Biochemist: The target is a thioesterase from a Flavobacteriaceae bacterium: MVEFQNKTKLRVRYGETDQMGIVHHSEYINYLEIARIEYLRIRGMSYQELENQGYGLPVVSIDIDYKKPAKYDDELTLFTSLIETGRCKLLFETVIKNKEGDLVCRAKVTLVCVKLNLFKPTALPDFLLSLIQ

The starting minibinder is: GFRMRVRLSPSMSPREAASLAAFLLRFMRRHGVSPETQREFREAVEEYRRALERGEPPELEFEFEVRN

This is the structural model for those sequences.
């Protein structure tokens, strides 16, 4: 059984790298954000729409396994899956590969659902669950 | 804040690992990770690099809290 996996492509820009052409660690955090935002968008829920409903998905942990650095002008593909849904939490896995198919990094990001007006953990709302199940 | 755990693969060259480690240290500094934790990470990266240069299969896994 093939689980749904979103693919997002991007090209590493000069400003994302050092003078050796190696991508900054902080840029990987940005790539992971792009990946999960696009995952939800393609499923019918932009972050803007979620916030309009009064909910947010702040990060509570990030695990990153760096395999091979990305470099300036690499074409990267972000393969993103939602691998676990808890009462209040979402666990995303993103695998990043370069154009040659090399594994650049593998990451797991845990988000918690909160009500924005209280900044307090809350159960994932049914309208979100219906889109991701 | 949130928890961050990073692992560096032995498939990196020592030079590539050093560059990534430098970025991780800069990230830690920007996000208020203590100087002691930064020093501990720097020492771990140096041992990782030396193991790679000796052809040994090193492992580096390091966990820290990101603060605002």
């Amino acid at each position: 059984m093939v689980e749904f996996q979103n693919k997002t492509k991007l090209r590493v820009r000069y400003g994302e790298t050092d003078q050796m052409g190696i991508v900054h660690h902080s840029e990987y955090i940005n790539y992971l954000e792009i990946a999960r935002i696009e995952y939800l968008r393609i499923r019918g829920m932009s972050y803007q729409e979620l916030e309009n409903q009064g909910y947010g998905l702040p990060v509570v942990s990030i695990d990153i396994d760096y395999k091979k650095p990305a470099k300036y002008d690499d074409e990267l593909t972000l393969f993103t899956s939602l691998i676990e849904t808890g009462r209040c939490k979402l666990l995303f896995e993103t695998v990043i590969k370069n154009k040659e198919g090399d594994l650049v990094c593998r990451a797991k990001v845990t988000l918690v659902c909160v009500k924005l007006n209280l900044f307090k953990p809350t159960a994932l709302p049914d309208f979100l669950l219906s889109l991701i199940q | 804040g949130f928890r961050m755990r990073v692992r560096l693969s032995p498939s990196m060259s020592p030079r590539e690992a050093a560059s990534l480690a430098a970025f991780l240290l800069r990230f830690m500094r920007r996000h208020g990770v203590s100087p002691e934790t930064q020093r501990e990470f720097r020492e771990a990266v140096e041992e990782y690099r030396r193991a790679l240069e000796r052809g040994e299969p090193p492992e580096l896994e390091f966990e820290f809290e990101v603060r605002n």

Structural biologist: Every structure and outcome here is a computed prediction, unconfirmed by experiment.

Biochemist: Binder Phe27, in the first helix, rests against target His25 and Ser26. Is Phe27 to Leu predicted to bind less well than the starting template?

Structural biologist: Yes, far less well. No reliable complex emerges, so perhaps leucine cannot cover the surface that the flat ring does.

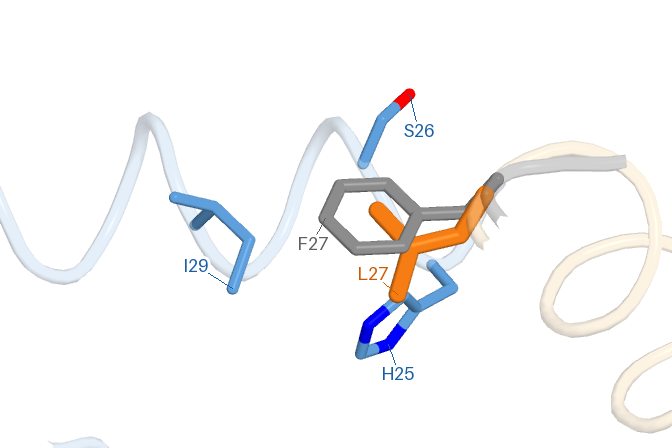
Phe27 to Leu, overlaid on the template's pose near His25, Ser26 and Ile29, with the old side chain gray, the new orange and target residues blue. These views use one predicted model apiece and draw its polar contacts as dashes; the discussion ignores those that don't recur across predictions.

Biochemist: Phe2, on the binder's first strand, touches target Val59, Val60 and Ile62, while helical Arg15 touches target Met20. Do Phe2 to Glu and Arg15 to Ile leave predicted affinity intact?

Structural biologist: No, it drops sharply, and the placement becomes uncertain. A charge may suit that hydrophobic patch poorly, though either mutation could be responsible.

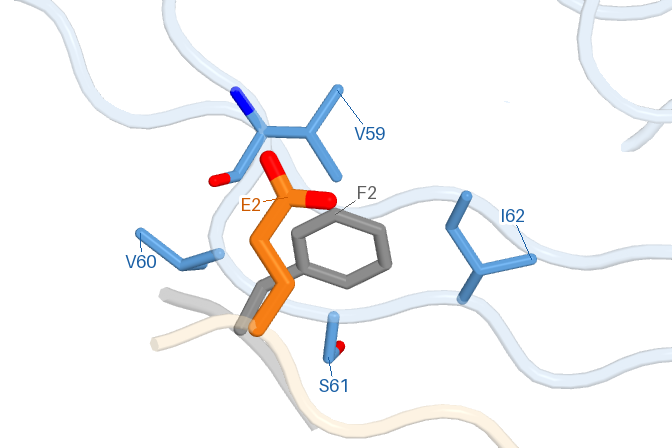
Phe2 to Glu, overlaid on the template's pose near Val59, Val60 and Ile62.

Biochemist: In the binder's helix, Glu16 touches target Pro69 and pairs with Lys71; Phe23 contacts target Asp18, Ile22, Val23 and His24. Is Glu16 to Leu with Phe23 to Tyr a predicted downgrade?

Structural biologist: Yes, a large one, without a trustworthy pose. Leucine cannot form the salt bridge and tyrosine adds bulk, but their effects are inseparable.

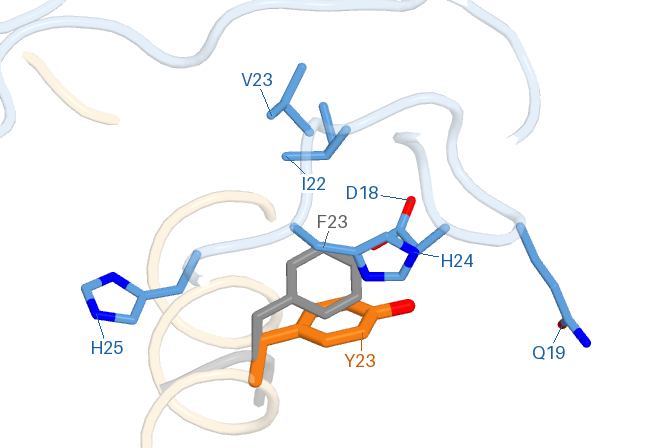
Phe23 to Tyr, with target Asp18, Ile22, Val23 and His24.

Biochemist: Strand residue Met4 touches target Ile29 and Ile62. Should Met4 to Glu, with Phe2 to Tyr at the valine patch, bind less well?

Structural biologist: No, it is predicted to bind better and becomes the template. Tyr2 keeps the ring's contacts and adds target Ser61, while Glu4 hydrogen bonds to target His25. Either or both could explain the gain.

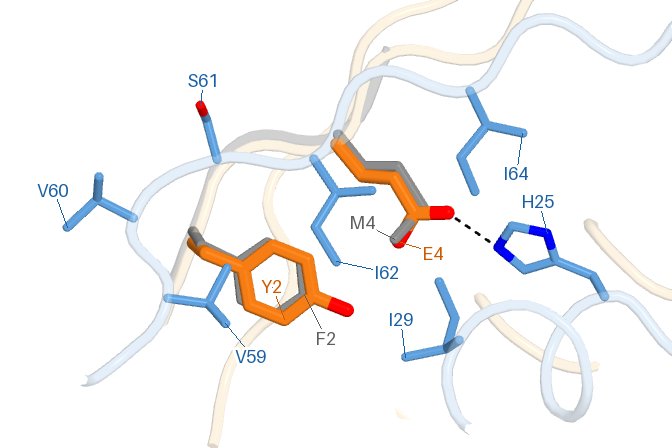
Phe2 to Tyr and Met4 to Glu, with target His25, Val59, Ser61 and Ile62.

Biochemist: Loop residue Met12 lies against target Tyr66, Lys68 and Pro69. Does Met12 to Leu preserve modelled affinity?

Structural biologist: It actually increases, so leucine stays. Leu12 contacts target Lys67 and Lys68, and its less flexible side chain may settle more easily against their hydrocarbon stems.

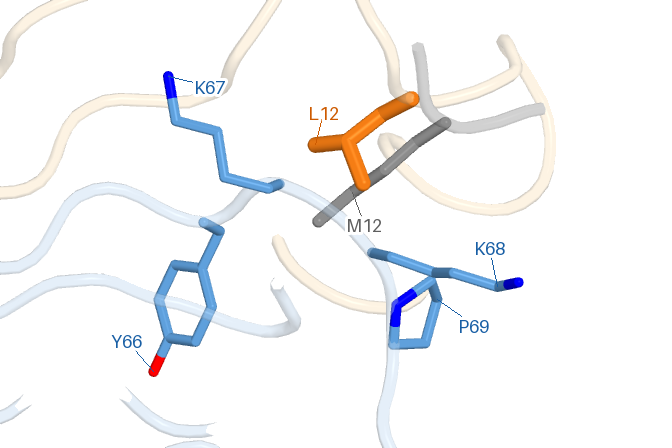
Met12 to Leu, with target Tyr66 through Pro69.

Biochemist: Binder Arg3 pairs its backbone with target Val60 and Ile62 and touches Ser61. Glu16 touches target Pro69, and Phe23 the Asp18 loop. Are Arg3 to Lys, Glu16 to Arg and Phe23 to Tyr together a downgrade?

Structural biologist: Yes, a predicted downgrade. Tyr23 hydrogen bonds to target Asp18, but Lys3 loses Ser61, and Arg16 approaches target Lys71, where like charges may repel.

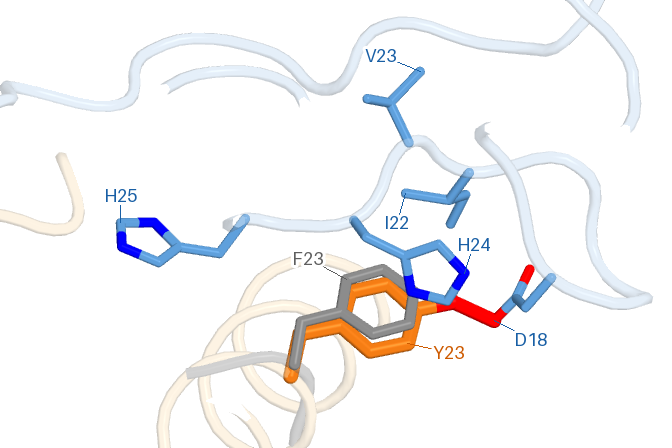
Phe23 to Tyr, with target Asp18, Ile22, Val23 and His24.

Biochemist: In the first helix, Ala17 has no steady target contact and Leu24 touches target His25. Does Ala17 to Val with Leu24 to Ile bind less well?

Structural biologist: No, the model favors it, and both carry forward. Ile24 still touches His25, Val17 gains no partner, and binder Arg26 loses a hydrogen bond to target His24. These contacts don't explain the improvement.

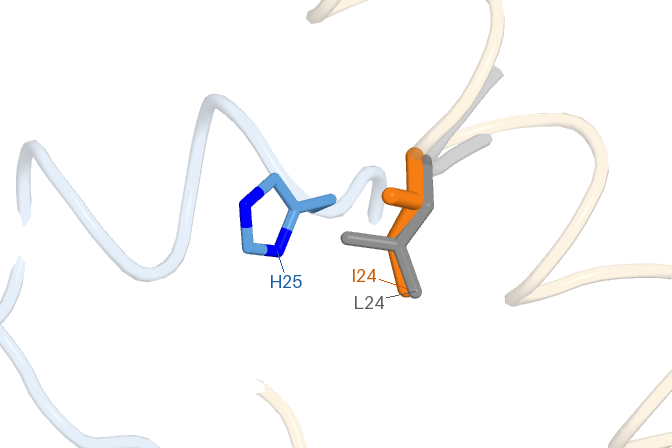
Leu24 to Ile, with target His25.

Biochemist: Does Phe23 to Ser, removing the ring beside target Asp18, Ile22, Val23 and His24, leave affinity intact?

Structural biologist: Predicted affinity actually rises, giving a new template. Ser23 touches His24 and hydrogen bonds to the target's His25 backbone, while binder Ser19 gains a bond to Asp18. This partly polar loop may prefer hydrogen bond donors.

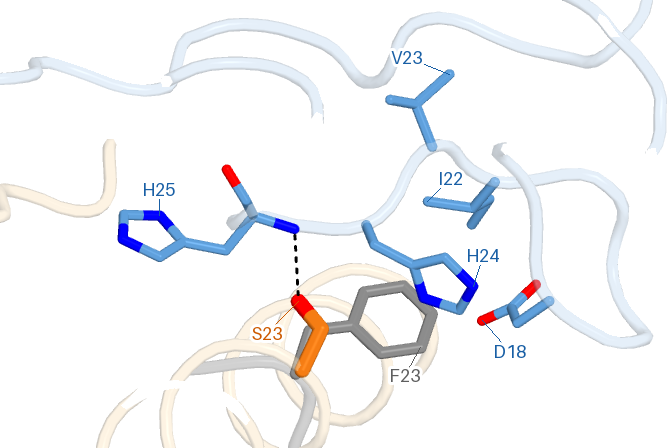
Phe23 to Ser, with target Asp18, His24 and His25.

Biochemist: Leu12 touches target Tyr66 through Lys68, Arg15 touches Met20, and binder loop residue Pro57 has no steady partner. Would Leu12 to Met, Arg15 to Glu and Pro57 to Glu be a downgrade?

Structural biologist: No, computationally a lateral move, so the template stands. Glu15 only grazes Met20, Met12 trades Lys68 for Pro69, and binder Glu16 regains its salt bridge to target Lys71. Gains and losses may cancel.

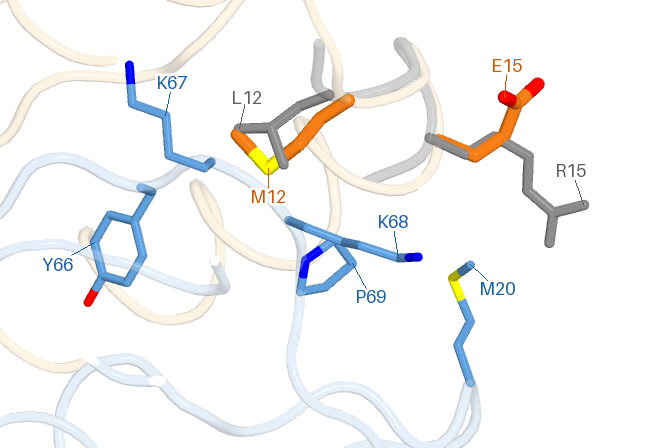
Leu12 to Met and Arg15 to Glu, with target Met20 and Tyr66 through Pro69.

Biochemist: Glu4 and Ile24 both meet target His25, and Leu12 lies by target Lys67 and Lys68. Do Glu4 to Thr, Leu12 to Lys and Ile24 to Gln weaken binding?

Structural biologist: Yes, greatly in the prediction, which finds no dependable pose. Disturbing two His25 partners could be costly, as could adding a lysine beside two others.

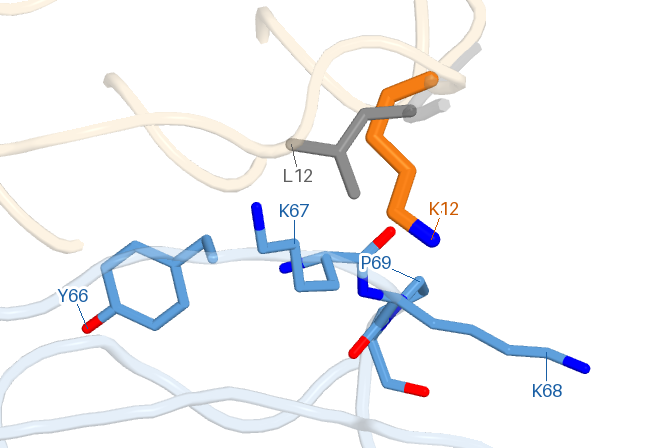
Leu12 to Lys, overlaid on the template's pose near Lys67 and Lys68.

Biochemist: Ala51, in the second helix, makes no steady target contact. Does Ala51 to Gly preserve affinity?

Structural biologist: Yes, predicted affinity is intact, and the template is unchanged. Gly51 has no partner either, which probably explains the tolerance.

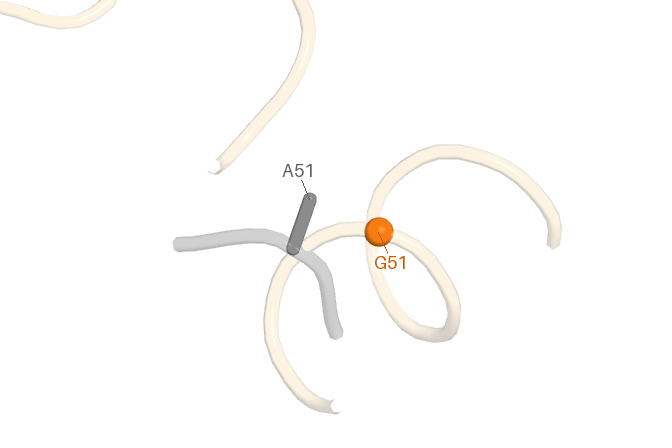
Ala51 to Gly, with no target residue close enough to draw.

Biochemist: Helical Arg26 hydrogen bonds to target His24 in this template. Is Arg26 to Glu a downgrade?

Structural biologist: No, essentially a sideways step in the model, and it isn't adopted. The bond disappears, so it seems dispensable.

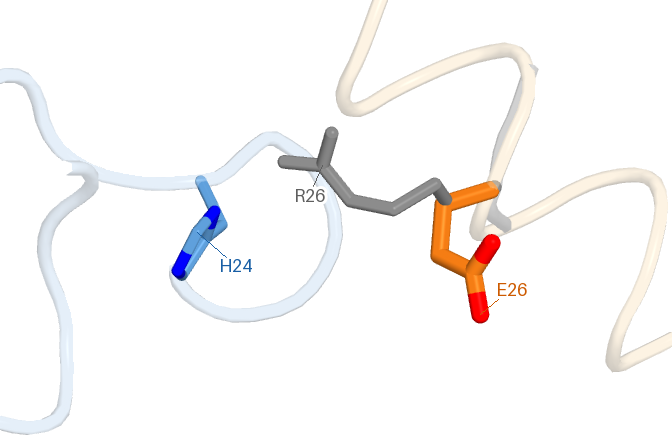
Arg26 to Glu, with target His24.

Biochemist: Tyr2 covers target Val59 through Ile62, Leu12 meets Tyr66 through Lys68, and Glu16 touches Ile22 and Pro69. Do Tyr2 to Phe, Leu12 to Phe and Glu16 to Asp bind less well together?

Structural biologist: Yes, predicted binding weakens. Phe2 loses target Ser61, Phe12 adds Pro69, and Asp16 keeps its partners. The missing hydroxyl or the bulkier loop residue might be responsible.

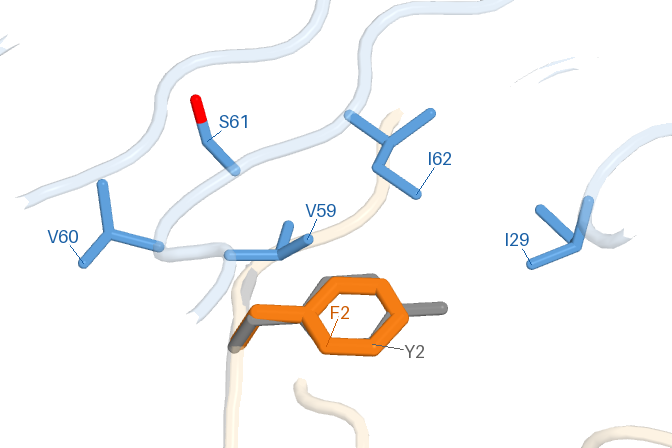
Tyr2 to Phe, with target Val59 through Ile62.

Biochemist: Phe27 now touches target His25, Ser26 and Ile29. Does affinity survive Phe27 to Ala, with Tyr2 to Arg and Leu12 to Phe at the sites just described?

Structural biologist: It drops in the prediction. Ala27 hardly reaches His25, Arg2 loses Ser61, and Phe12 again adds Pro69. That fits a useful ring at 27, without isolating it.

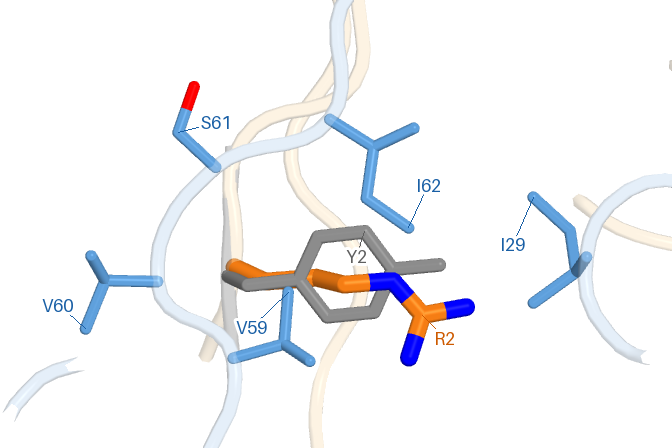
Tyr2 to Arg, with target Val59 through Ile62.

Biochemist: Tyr2 and Arg3 run alongside target Val59 through Ile62, and Arg15 touches Met20. Are Tyr2 to His, Arg3 to Leu and Arg15 to Glu a downgrade?

Structural biologist: No, they are predicted to be about level, and the template stays. His2 loses Ser61, so that contact appears optional. Glu15 still touches Met20, and Leu3 keeps the backbone pairing, which probably matters more than its side chain.

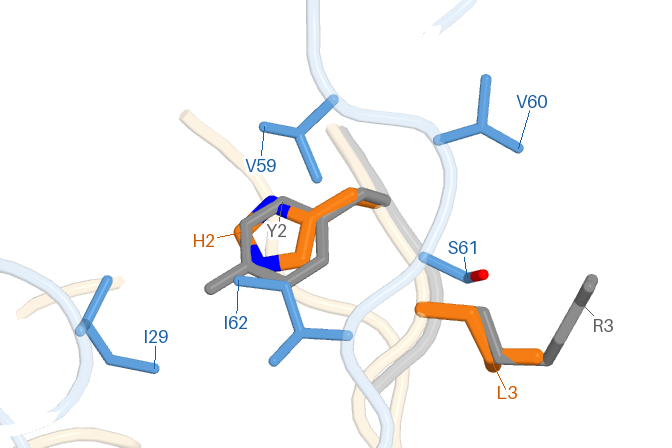
Tyr2 to His and Arg3 to Leu, with target Val59 through Ile62.

Biochemist: In the binder's loop, Ser9 bonds backbone to backbone with target Tyr66 and touches Lys67, whose backbone bonds to Ser11. Does Ser9 to Gly with Ser11 to Asp bind less well?

Structural biologist: No, just as well in the model, though neither is kept. Asp11 only brushes Lys67, but Gly9 retains the backbone bond, perhaps the important part.

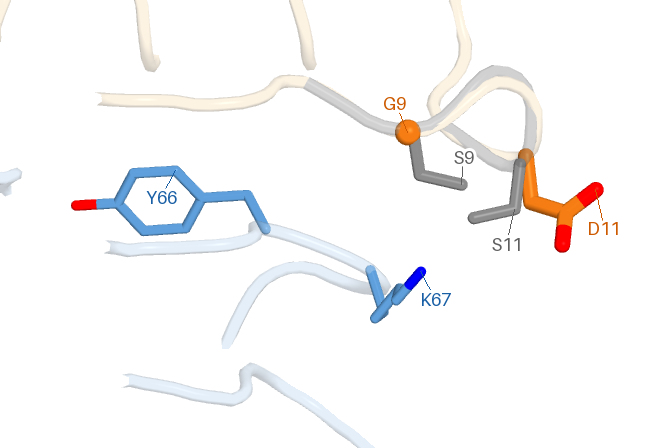
Ser9 to Gly and Ser11 to Asp, with target Tyr66 and Lys67.

Biochemist: Tyr48 and Glu53 in the second helix, and Pro57 beyond it, lack steady target contacts. Do Tyr48 to Phe, Glu53 to Arg and Pro57 to Lys leave affinity intact?

Structural biologist: Predicted affinity actually increases, and all three join the template. None gains a partner, although binder Arg3 now hydrogen bonds to target Ser61. Any effect is presumably indirect.

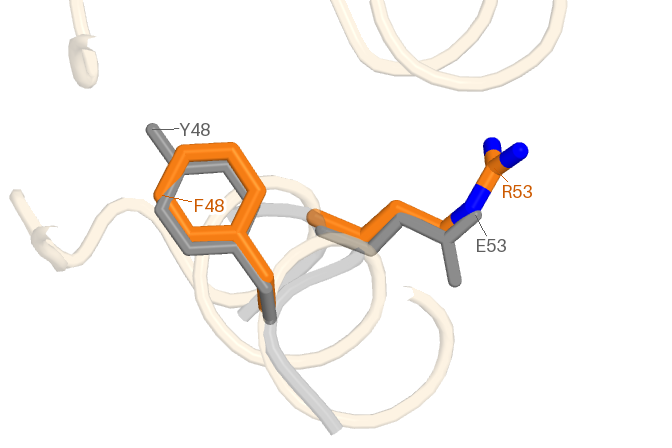
Tyr48 to Phe and Glu53 to Arg, with no target residue close enough to draw.

Biochemist: Helical Ser19 bonds to target Asp18 and touches Ile22; Ser23 meets target His24 and His25. Is Ser19 to Val with Ser23 to His a downgrade?

Structural biologist: No, a predicted tie, leaving the template in place. Val19 touches Met20 and Ile22, while His23 bonds to Asp18 and the Val23 backbone. Position 23 seems able to hold a larger polar residue.

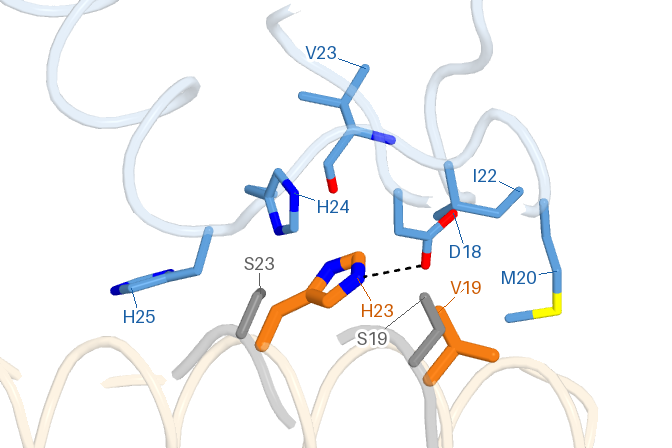
Ser19 to Val and Ser23 to His, with target Asp18, Met20, Ile22 and Val23.

Biochemist: Strand residue Arg7 pairs with target Ile64 and Tyr66 and touches Asp65. Leu12 meets Tyr66 through Lys68, and Arg26 meets His24. Do Arg7 to His, Leu12 to Trp and Arg26 to Gln bind less well?

Structural biologist: Yes, less well by prediction. His7 keeps the pairing, Gln26 loses His24, and Trp12 adds Pro69 and a bond to the Tyr66 backbone. However, binder Leu8 loses Tyr66, and Arg3 loses its bonds to target Ser61 and Asp63. Tryptophan's bulk may shift the strand.

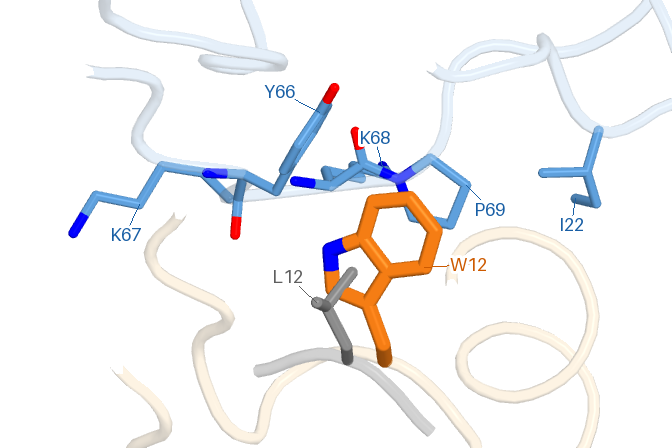
Leu12 to Trp, with target Tyr66 through Pro69.

Biochemist: Which design is best overall?

Structural biologist: The current template, with Tyr2, Glu4, Leu12, Val17, Ser23, Ile24, Phe48, Arg53 and Lys57. Its interface is confidently modelled, and it is predicted to bind far better than the start: GYRERVRLSPSLSPREVASLAASILRFMRRHGVSPETQREFREAVEEFRRALRRGEKPELEFEFEVRN

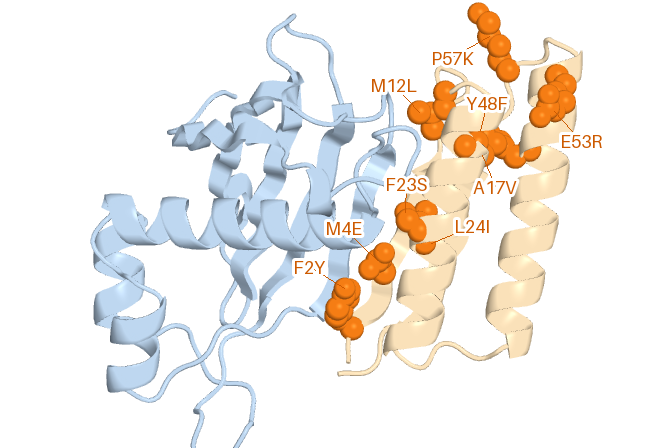
The final complex, with the target pale blue, the binder pale orange and side chains that differ from the start as orange spheres.

Biochemist: What does this target want from a binder?

Structural biologist: The predictions favor a strand whose backbone, at binder positions 3, 5, 7 and 9, pairs with target Val60, Ile62, Ile64 and Tyr66. Arginines at 3 and 5 complement target Asp63, though Arg3 is replaceable. Position 2 suits tyrosine, or histidine, over the target's valines, and position 12 suits leucine beside its lysines.

Around target His25, they favor Glu4, Ile24, the Phe27 ring and a hydrogen bond donor such as serine at 23. Binder positions 11, 15, 26 and 51 look tolerant.

The clearest thing to avoid is replacing Phe27 with leucine. Charge at 2, lysine or aromatic bulk at 12, replacing Glu16 and tyrosine at 23 also accompany predicted losses, but only alongside other mutations, so those warnings are less certain.